The starting design is an antibody Fv that sits across helical and loop surfaces of a Flavobacteriales plasmid stabilization system protein, touching it with both the heavy chain (HC) and the light chain (LC). Nothing here is measured: structures and outcomes alike are computed predictions.

Target sequence: MSYNVVYHTQVKNDVLRAKGWYKTKQSGLEKHFSAAVTDTIKALISNPFLFEVKYKTVRTAYTAVFPYAVHYHVNEETKTITVLGVFHTALSPENWLKRQ

Starting design: VH: EVQLVESGGGLVQPGGSLKLSCAASGFPFSYFWMNWVRQAPGKGLEWVARILTKSSSYDTYYADSVKDRFTISRDDSKNTAYLQMNNLKTEDTAVYYCARDMVYNLANFDYWGQGTLVTVSS VL: QTVVTQEPSLTVSPGGTVTLTCGSSTGSDGNIPYANWVQQKPGQAPRGLIGSTSIRVSGTPARFSGSLLGGKAALTLSGVQPEDEAEYYCLLNYVSGMVFGGGTKLTVL

Predicted complex (target, then binder):
Amino acid sequence: MSYNVVYHTQVKNDVLRAKGWYKTKQSGLEKHFSAAVTDTIKALISNPFLFEVKYKTVRTAYTAVFPYAVHYHVNEETKTITVLGVFHTALSPENWLKRQ
Amino acid sequence: EVQLVESGGGLVQPGGSLKLSCAASGFPFSYFWMNWVRQAPGKGLEWVARILTKSSSYDTYYADSVKDRFTISRDDSKNTAYLQMNNLKTEDTAVYYCARDMVYNLANFDYWGQGTLVTVSS
Amino acid sequence: QTVVTQEPSLTVSPGGTVTLTCGSSTGSDGNIPYANWVQQKPGQAPRGLIGSTSIRVSGTPARFSGSLLGGKAALTLSGVQPEDEAEYYCLLNYVSGMVFGGGTKLTVL
């Protein structure tokens, strides 16, 4: 039915760092950013295959408006989604490959 | 597949009202920001209104040209967005498209509806 | 008020390469790196091509690529096909709304 979600230990820091940056640009923008990430995660939980595989077995789900993507893996046998990171779309691949 | 189907367009006199609907399917609608975009005959695209999700308190935004006359809303239980248009003017004549925010990397090709024509003339 | 500027029209031969540009009245700051591209063929609804400057929407042919070029966003078509004849809109996508450019009419002949 629904998938269990687990997070890489650095995901919270990914989100906090981005929120900190957006808050310096405009008060309230950080709240919209975190809501967009939350919505993206909820969308992928409801249909983990909505977003295409980008590299190896990892899928990327882009947030609304903000240039960020949720990188995640799906284990169909255990019905588990592993969120690997929340990364700026311009970030070099070596940074997201470290999370595997 | 992702589908957005607009309806509710028609002919209306200046000062009149119309309510447009955008029926969505093929994606988890309640987690996507929704937009209305219009195109006057022979002209380019113009953004009209946006409504965010429950996570963003359903915040709404409007183009200056329609502010205080148009109201965007959504019903997540019906997978439908709406545009209530009041005090219509001839310059509001356009094809109205609904579009979800551009979510890059989806497996579907069509992120826009087919449009519904609104004609405002006396 | 932000204005998005595009070439009004461009012409390219089949198989050729063409680059469409997108500039903002606010210059080359952070707004341009997140430009999005939409295609509209005559008599049809618009469709998304590229988001976040360079990311192809699912189903966008590989001959379309997005990039930055001299402080402007750029859409490059390599190996242009007759069916690429369309109008191409650049847009900036803010939390508070979207700003469309005037569109570029691409003629393939």
């Amino acid at each position: 039915m629904s998938y269990n979600v687990v997070y890489h230990t650095q995901v919270k820091n990914d989100v906090l760092r981005a929120k900190g940056w957006y808050k310096t640009k405009q008060s309230g923008l950080e709240k919209h950013f975190s809501a967009a990430v939350t919505d993206t995660i909820k969308a992928l939980i409801s249909n983990p295959f909505l977003f295409e595989v980008k590299y190896k077995t990892v899928r990327t789900a882009y947030t609304a408006v903000f240039p960020y993507a949720v990188h995640y893996h799906v284990n169909e046998e255990t019905k588990t989604i592993t969120v690997l990171g929340v990364f700026h779309t311009a970030l070099s691949p070596e940074n997201w490959l470290k999370r595997q | 597949e992702v589908q957005l189907v607009e309806s509710g367009g028609g002919l209306v006199q200046p000062g009149g009202s119309l309510k447009l609907s955008c029926a969505a399917s093929g994606f988890p609608f309640s987690y996507f920001w929704m937009n209305w975009v219009r195109q006057a005959p022979g002209k380019g695209l113009e953004w009209v209104a946006r409504i965010l999700t429950k996570s963003s308190s359903y915040d709404t935004y409007y183009a200056d040209s329609v502010k205080d006359r148009f109201t965007i809303s959504r019903d997540d239980s019906k997978n439908t967005a709406y545009l209530q248009m009041n005090n219509l003017k001839t310059e509001d004549t356009a094809v109205y498209y609904c579009a979800r925010d551009m979510v890059y990397n989806l497996a579907n090709f069509d992120y826009w509806g087919q449009g519904t024509l609104v004609t405002v003339s006396s | 008020q932000t204005v998005v500027t595009q070439e009004p029209s461009l012409t390219v031969s089949p198989g050729g390469t063409v680059t469409l540009t997108c500039g903002s009245s606010t210059g080359s700051d952070g707004n341009i790196p997140y430009a999005n591209w939409v295609q509209q063929k005559p008599g049809q609804a618009p469709r998304g091509l590229i988001g976040s400057t360079s990311i192809r929407v699912s189903g966008t042919p590989a001959r379309f690529s997005g990039s930055l070029l001299g402080g402007k966003a750029a859409l490059t078509l390599s190996g242009v096909q007759p069916e690429d004849e369309a109008e191409y809109y650049c847009l900036l996508n803010y939390v508070s709304g979207m700003v469309f450019g005037g569109g570029t009419k691409l003629t393939v002949l």

Binder residues carry an HC or LC prefix and target residues carry none. Numbering runs sequentially along each chain and follows no antibody scheme. CDR-H1 and CDR-H2 lie against the target helix bearing D39 and A43, while CDR-H3 covers L50, F51 and Y62. The light chain reaches L29, F66, P67 and the region around H88. Each variant is made from the best design so far, called the template.

The first variant is HC S55->E + LC I55->R. The CDR-H2 serine rests on A35 and hydrogen-bonds to D39, and the CDR-L2 isoleucine lies against Y62 and T89. The predicted verdict on the pair is greatly reduced binding. No reliable pose emerges. Glutamate may repel D39 and arginine may spoil a nonpolar contact, but their effects cannot be separated.

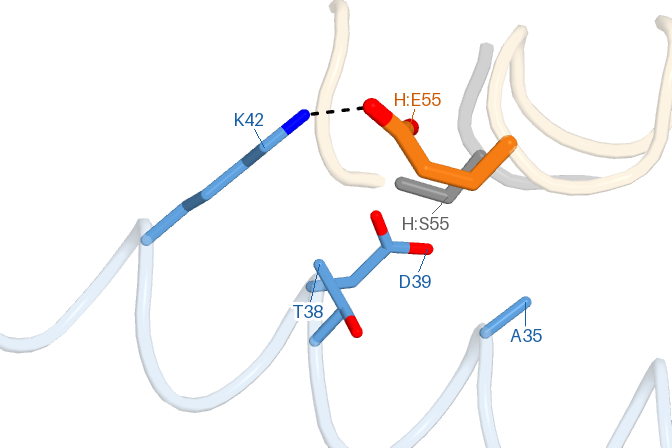
HC S55->E beside target A35, T38, D39 and K42, with the old side chain gray, the new one orange and target residues blue. In every panel, a dashed line is a polar contact in that particular model; some don't hold up in repeat predictions, and the text doesn't count them.

HC R50->F replaces a CDR-H2 arginine that only grazes V65. Relative to the template, it makes the modelled interaction much weaker, and the binder cannot be placed with confidence. So slight a contact does not explain the loss; the arginine may instead support neighbouring binder loops.

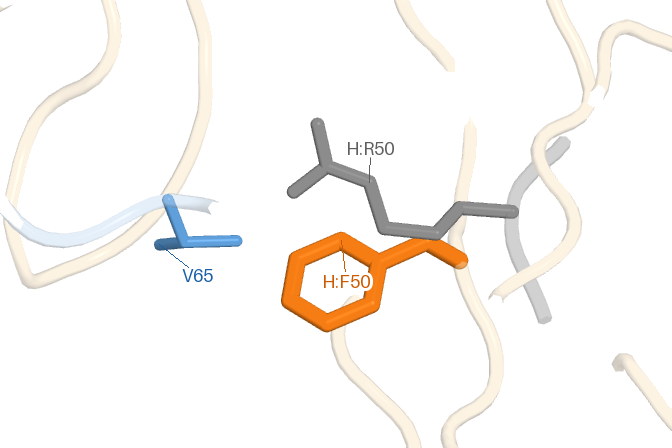
HC R50->F beside target V65.

HC Y31->H alters a CDR-H1 tyrosine lying across D39, K42 and A43. With this change, predicted affinity falls sharply, leaving no dependable pose. The smaller, more polar histidine ring probably covers this stretch of helix less well.

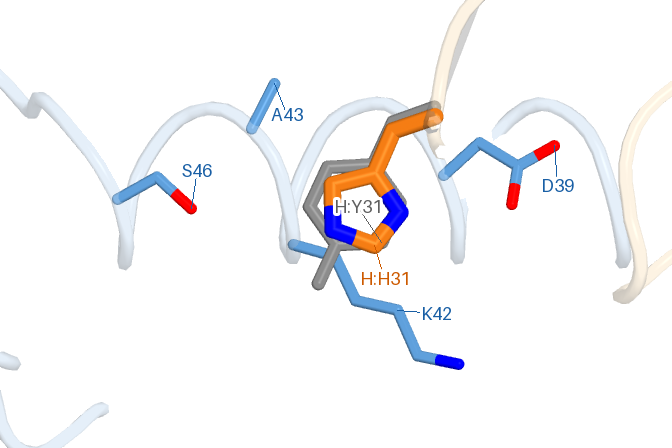
HC Y31->H with target D39, K42, A43 and S46.

HC A107->H enlarges a CDR-H3 residue in marginal contact with L50 and E52. The computed verdict is essentially unchanged binding, and the template is kept. Histidine brushes a different set of residues: Y62, T63, V65, F66, P67 and T89. This suggests a shifted pose whose glancing contacts bring no net benefit.

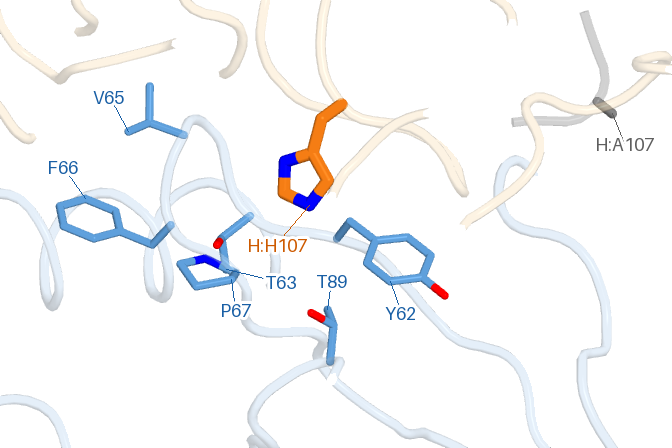
HC A107->H with target Y62, T63, V65, F66, P67 and T89, the old binder overlaid on the new pose.

In HC F32->W + HC L52->N, the original CDR-H1 phenylalanine leans on A43 and the CDR-H2 leucine just reaches target H32. Relative to the template, the pair makes the predicted interaction far weaker. The new contacts are uncertain. Tryptophan could crowd the helix, or asparagine could remove nonpolar support within CDR-H2.

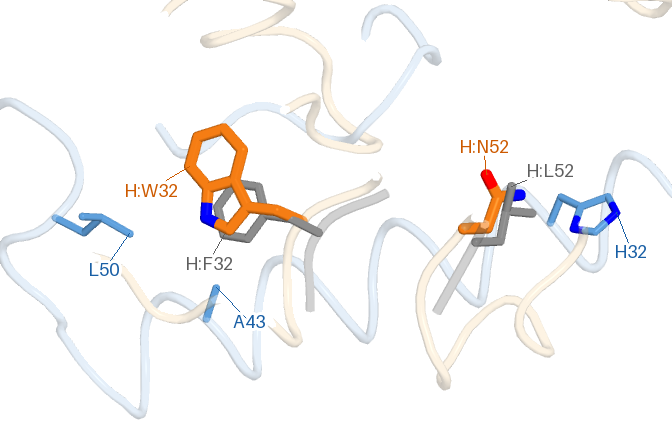
HC F32->W + HC L52->N with target H32, A43 and L50, the variant overlaid on the template's pose.

HC P28->V replaces the CDR-H1 proline seated against A43 and L50. When the binder is modified in this way, its expected affinity drops steeply, and no trustworthy pose remains. Valine is similarly small and nonpolar, so proline's ring shape or its restraint on the backbone probably matters.

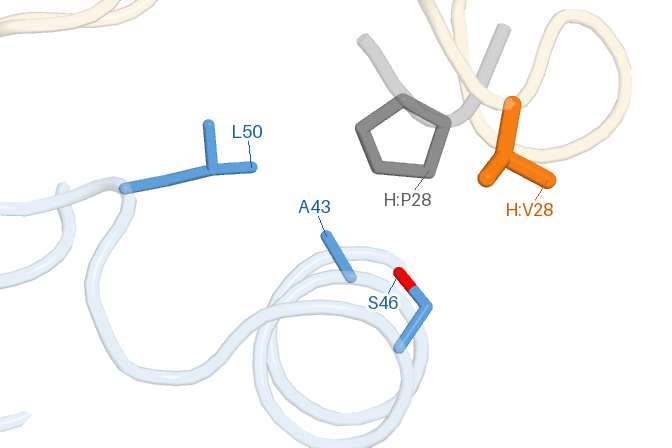
HC P28->V with target A43, S46 and L50.

HC S55->Y + HC V103->Y changes the serine that meets A35 and D39, together with a CDR-H3 valine that skims Y62. The modelled verdict is much reduced binding, with the complex unresolved. Tyrosine retains a hydroxyl but probably holds it too far out to reproduce the bond to D39. Added bulk in CDR-H3 could also be responsible.

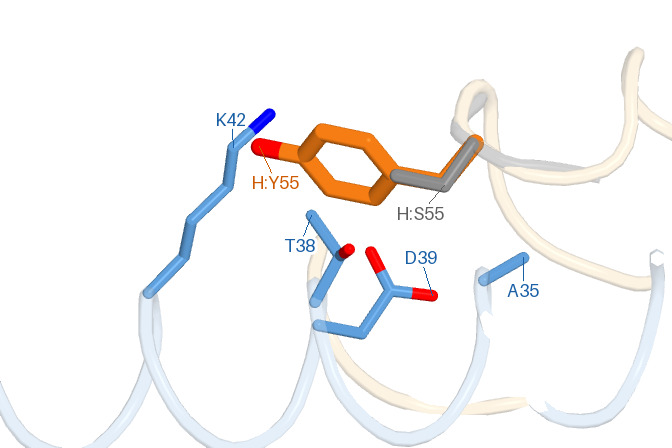
HC S55->Y with target A35, T38, D39 and K42, the variant overlaid on the template's pose.

HC L52->A + LC N93->P involves two light contacts, the leucine's with target H32 and the CDR-L3 asparagine's with V65. Compared with the template, the computed interaction is far weaker, and no pose is credible. The old contacts offer little explanation, although a cavity in CDR-H2 or a proline-distorted CDR-L3 is plausible.

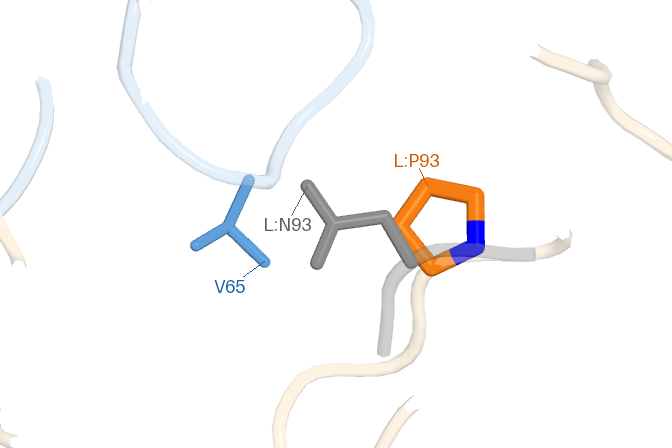
LC N93->P beside target V65.

LC N93->F changes only that asparagine at the edge of V65. Through this change, predicted affinity falls a long way, and the binder's placement is again uncertain. Taken with the proline variant, this suggests that a small polar residue here helps CDR-L3 hold its shape.

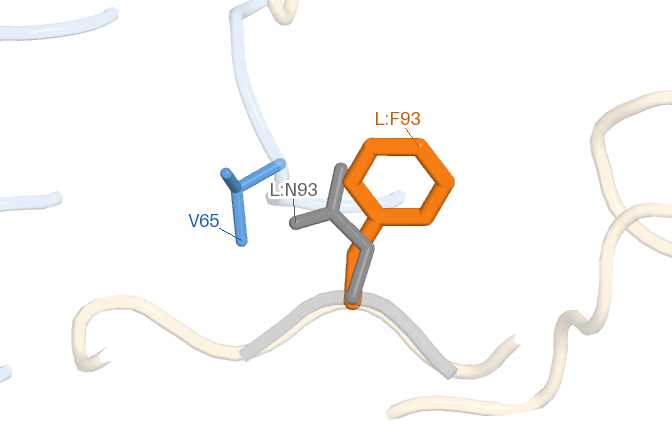
LC N93->F beside target V65.

HC N105->T replaces a CDR-H3 asparagine that lies on Y62 and hydrogen-bonds to both the backbone and side chain of T60. The predicted verdict is roughly unchanged binding, so the template stays. Threonine makes no persistent contact with the target. The contacts do not explain this tolerance, though hydrogen bonds can yield little net gain when water satisfies the same groups.

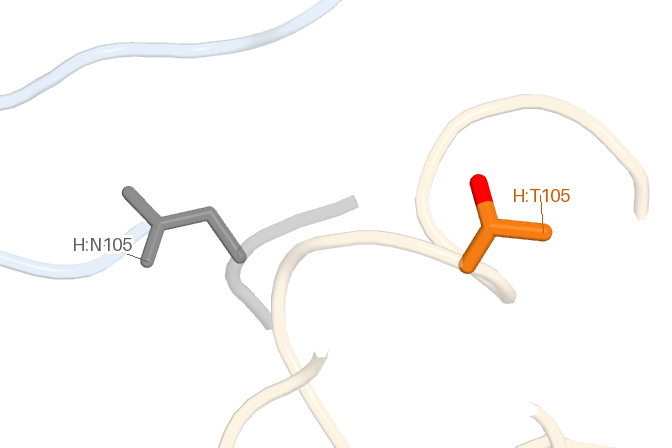
HC N105->T, the old binder overlaid on the new pose, with no target residue near enough to draw.

HC Y31->F + HC S56->T removes the hydroxyl from the ring covering D39, K42 and A43, and adds a methyl to a CDR-H2 serine that grazes target H32 and A35. Relative to the template, these changes make the modelled interaction much weaker. No firm pose is found. Together with the histidine result, this may reflect a need for the full tyrosine, but the branched threonine could equally disturb its own loop.

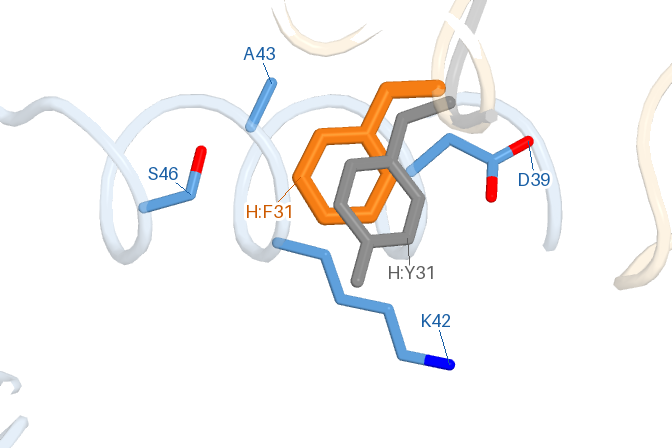
HC Y31->F with target D39, K42, A43 and S46, the variant overlaid on the template's pose.

HC P28->W returns to the proline against A43 and L50. With this change, expected affinity falls heavily, and the new contacts cannot be assigned. Since both a small and a large hydrophobic replacement fare badly, proline's geometry seems the likelier requirement.

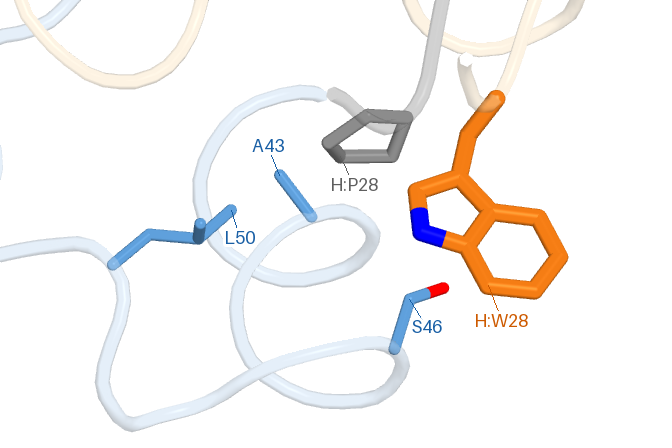
HC P28->W with target A43, S46 and L50.

HC S55->L + HC V103->Y again alters the serine at A35 and D39 and the valine near Y62. The computed verdict is greatly reduced binding, without a reliable pose. Leucine cannot hydrogen-bond to D39, and all three replacements of this serine are larger than it. None is tested alone, however, and the CDR-H3 tyrosine could account for two of those losses.

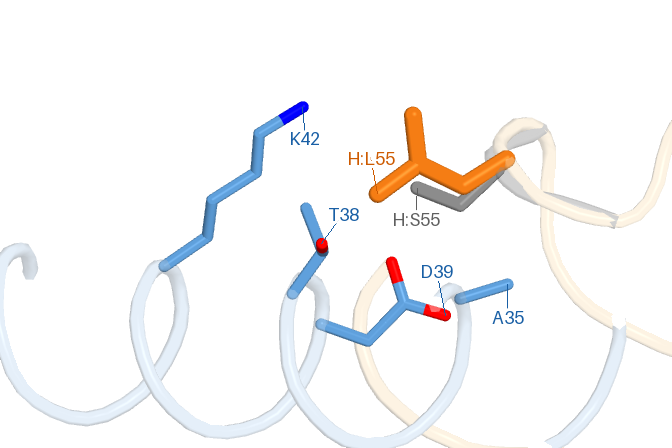
HC S55->L with target A35, T38, D39 and K42, the variant overlaid on the template's pose.

HC S56->A + HC Y104->P changes the serine bordering target H32 and A35, and a CDR-H3 tyrosine resting on Y62. Relative to the template, the pair makes the predicted interaction much stronger, and this variant becomes the template. Alanine keeps the same faint contacts, proline still lies on Y62, and HC N105 gains a backbone-to-backbone hydrogen bond with E52. Proline may hold CDR-H3 in a shape that presents its backbone to the target, although neither change is isolated.

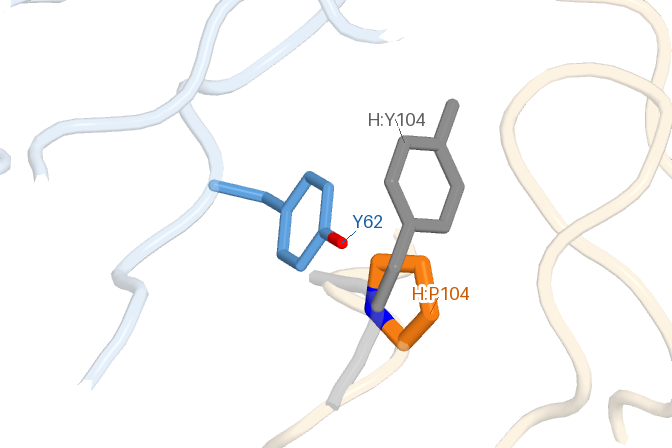
HC Y104->P beside target Y62.

LC Y34->T replaces a CDR-L1 tyrosine that touches P67 and H88 in the starting design but has no stable target contact in the current template. Through this change, predicted affinity rises, and the variant becomes the template. Threonine hydrogen-bonds to the V65 backbone and sits against P67. Nearby, LC N31 gains a hydrogen bond to H88, and LC I32 settles onto V65 and F66. The shorter side chain probably lets the loop approach more closely.

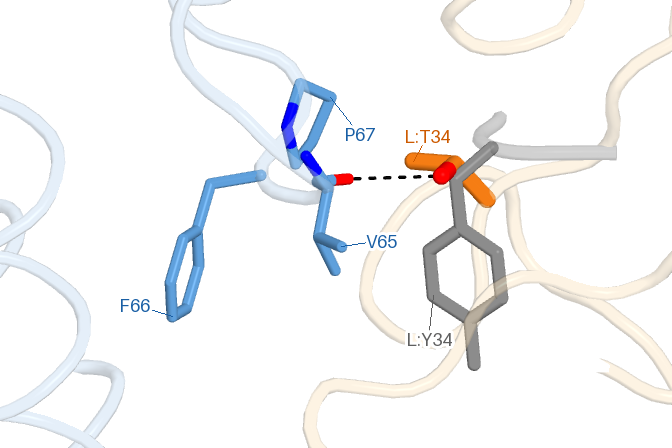
LC Y34->T with target V65, F66 and P67.

The best design overall carries HC S56->A + HC Y104->P + LC Y34->T. It is predicted to bind far better than the starting design, and its interface is modelled with confidence.

Final design: VH: EVQLVESGGGLVQPGGSLKLSCAASGFPFSYFWMNWVRQAPGKGLEWVARILTKSASYDTYYADSVKDRFTISRDDSKNTAYLQMNNLKTEDTAVYYCARDMVPNLANFDYWGQGTLVTVSS VL: QTVVTQEPSLTVSPGGTVTLTCGSSTGSDGNIPTANWVQQKPGQAPRGLIGSTSIRVSGTPARFSGSLLGGKAALTLSGVQPEDEAEYYCLLNYVSGMVFGGGTKLTVL

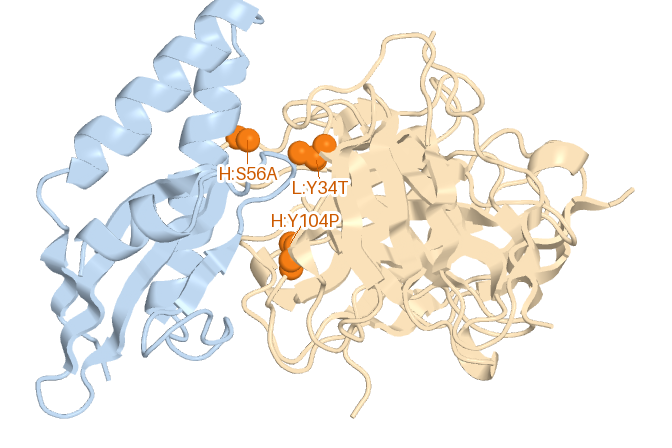
The whole final complex, with the target pale blue, the binder pale orange and side chains that differ from the start shown as orange spheres.

Along the target helix, the predictions favor proline at HC 28 against A43 and L50, tyrosine at HC 31 across D39 to A43, and the short hydroxyl side chains of HC T53 and HC S55 bonded to D39. The target's hydrophobic surfaces are met by nonpolar residues: HC L106 on L50 and F51, HC W33 on A64 and V65, LC I55 on Y62, and LC V95 on L29 and F66. Of all these, only the first two positions are tested singly, and the rest are supported by modelled contacts or paired changes.

The predictions also favor compact residues where binder loops meet the target backbone, namely proline at HC 104 over Y62, introduced together with alanine at HC 56, and threonine at LC 34 beside V65 and P67. HC 105 and HC 107 each tolerate the one replacement tried. The results argue against bulky or acidic side chains facing D39, and against phenylalanine in place of HC R50 or LC N93, which appear to matter despite scarcely reaching the target.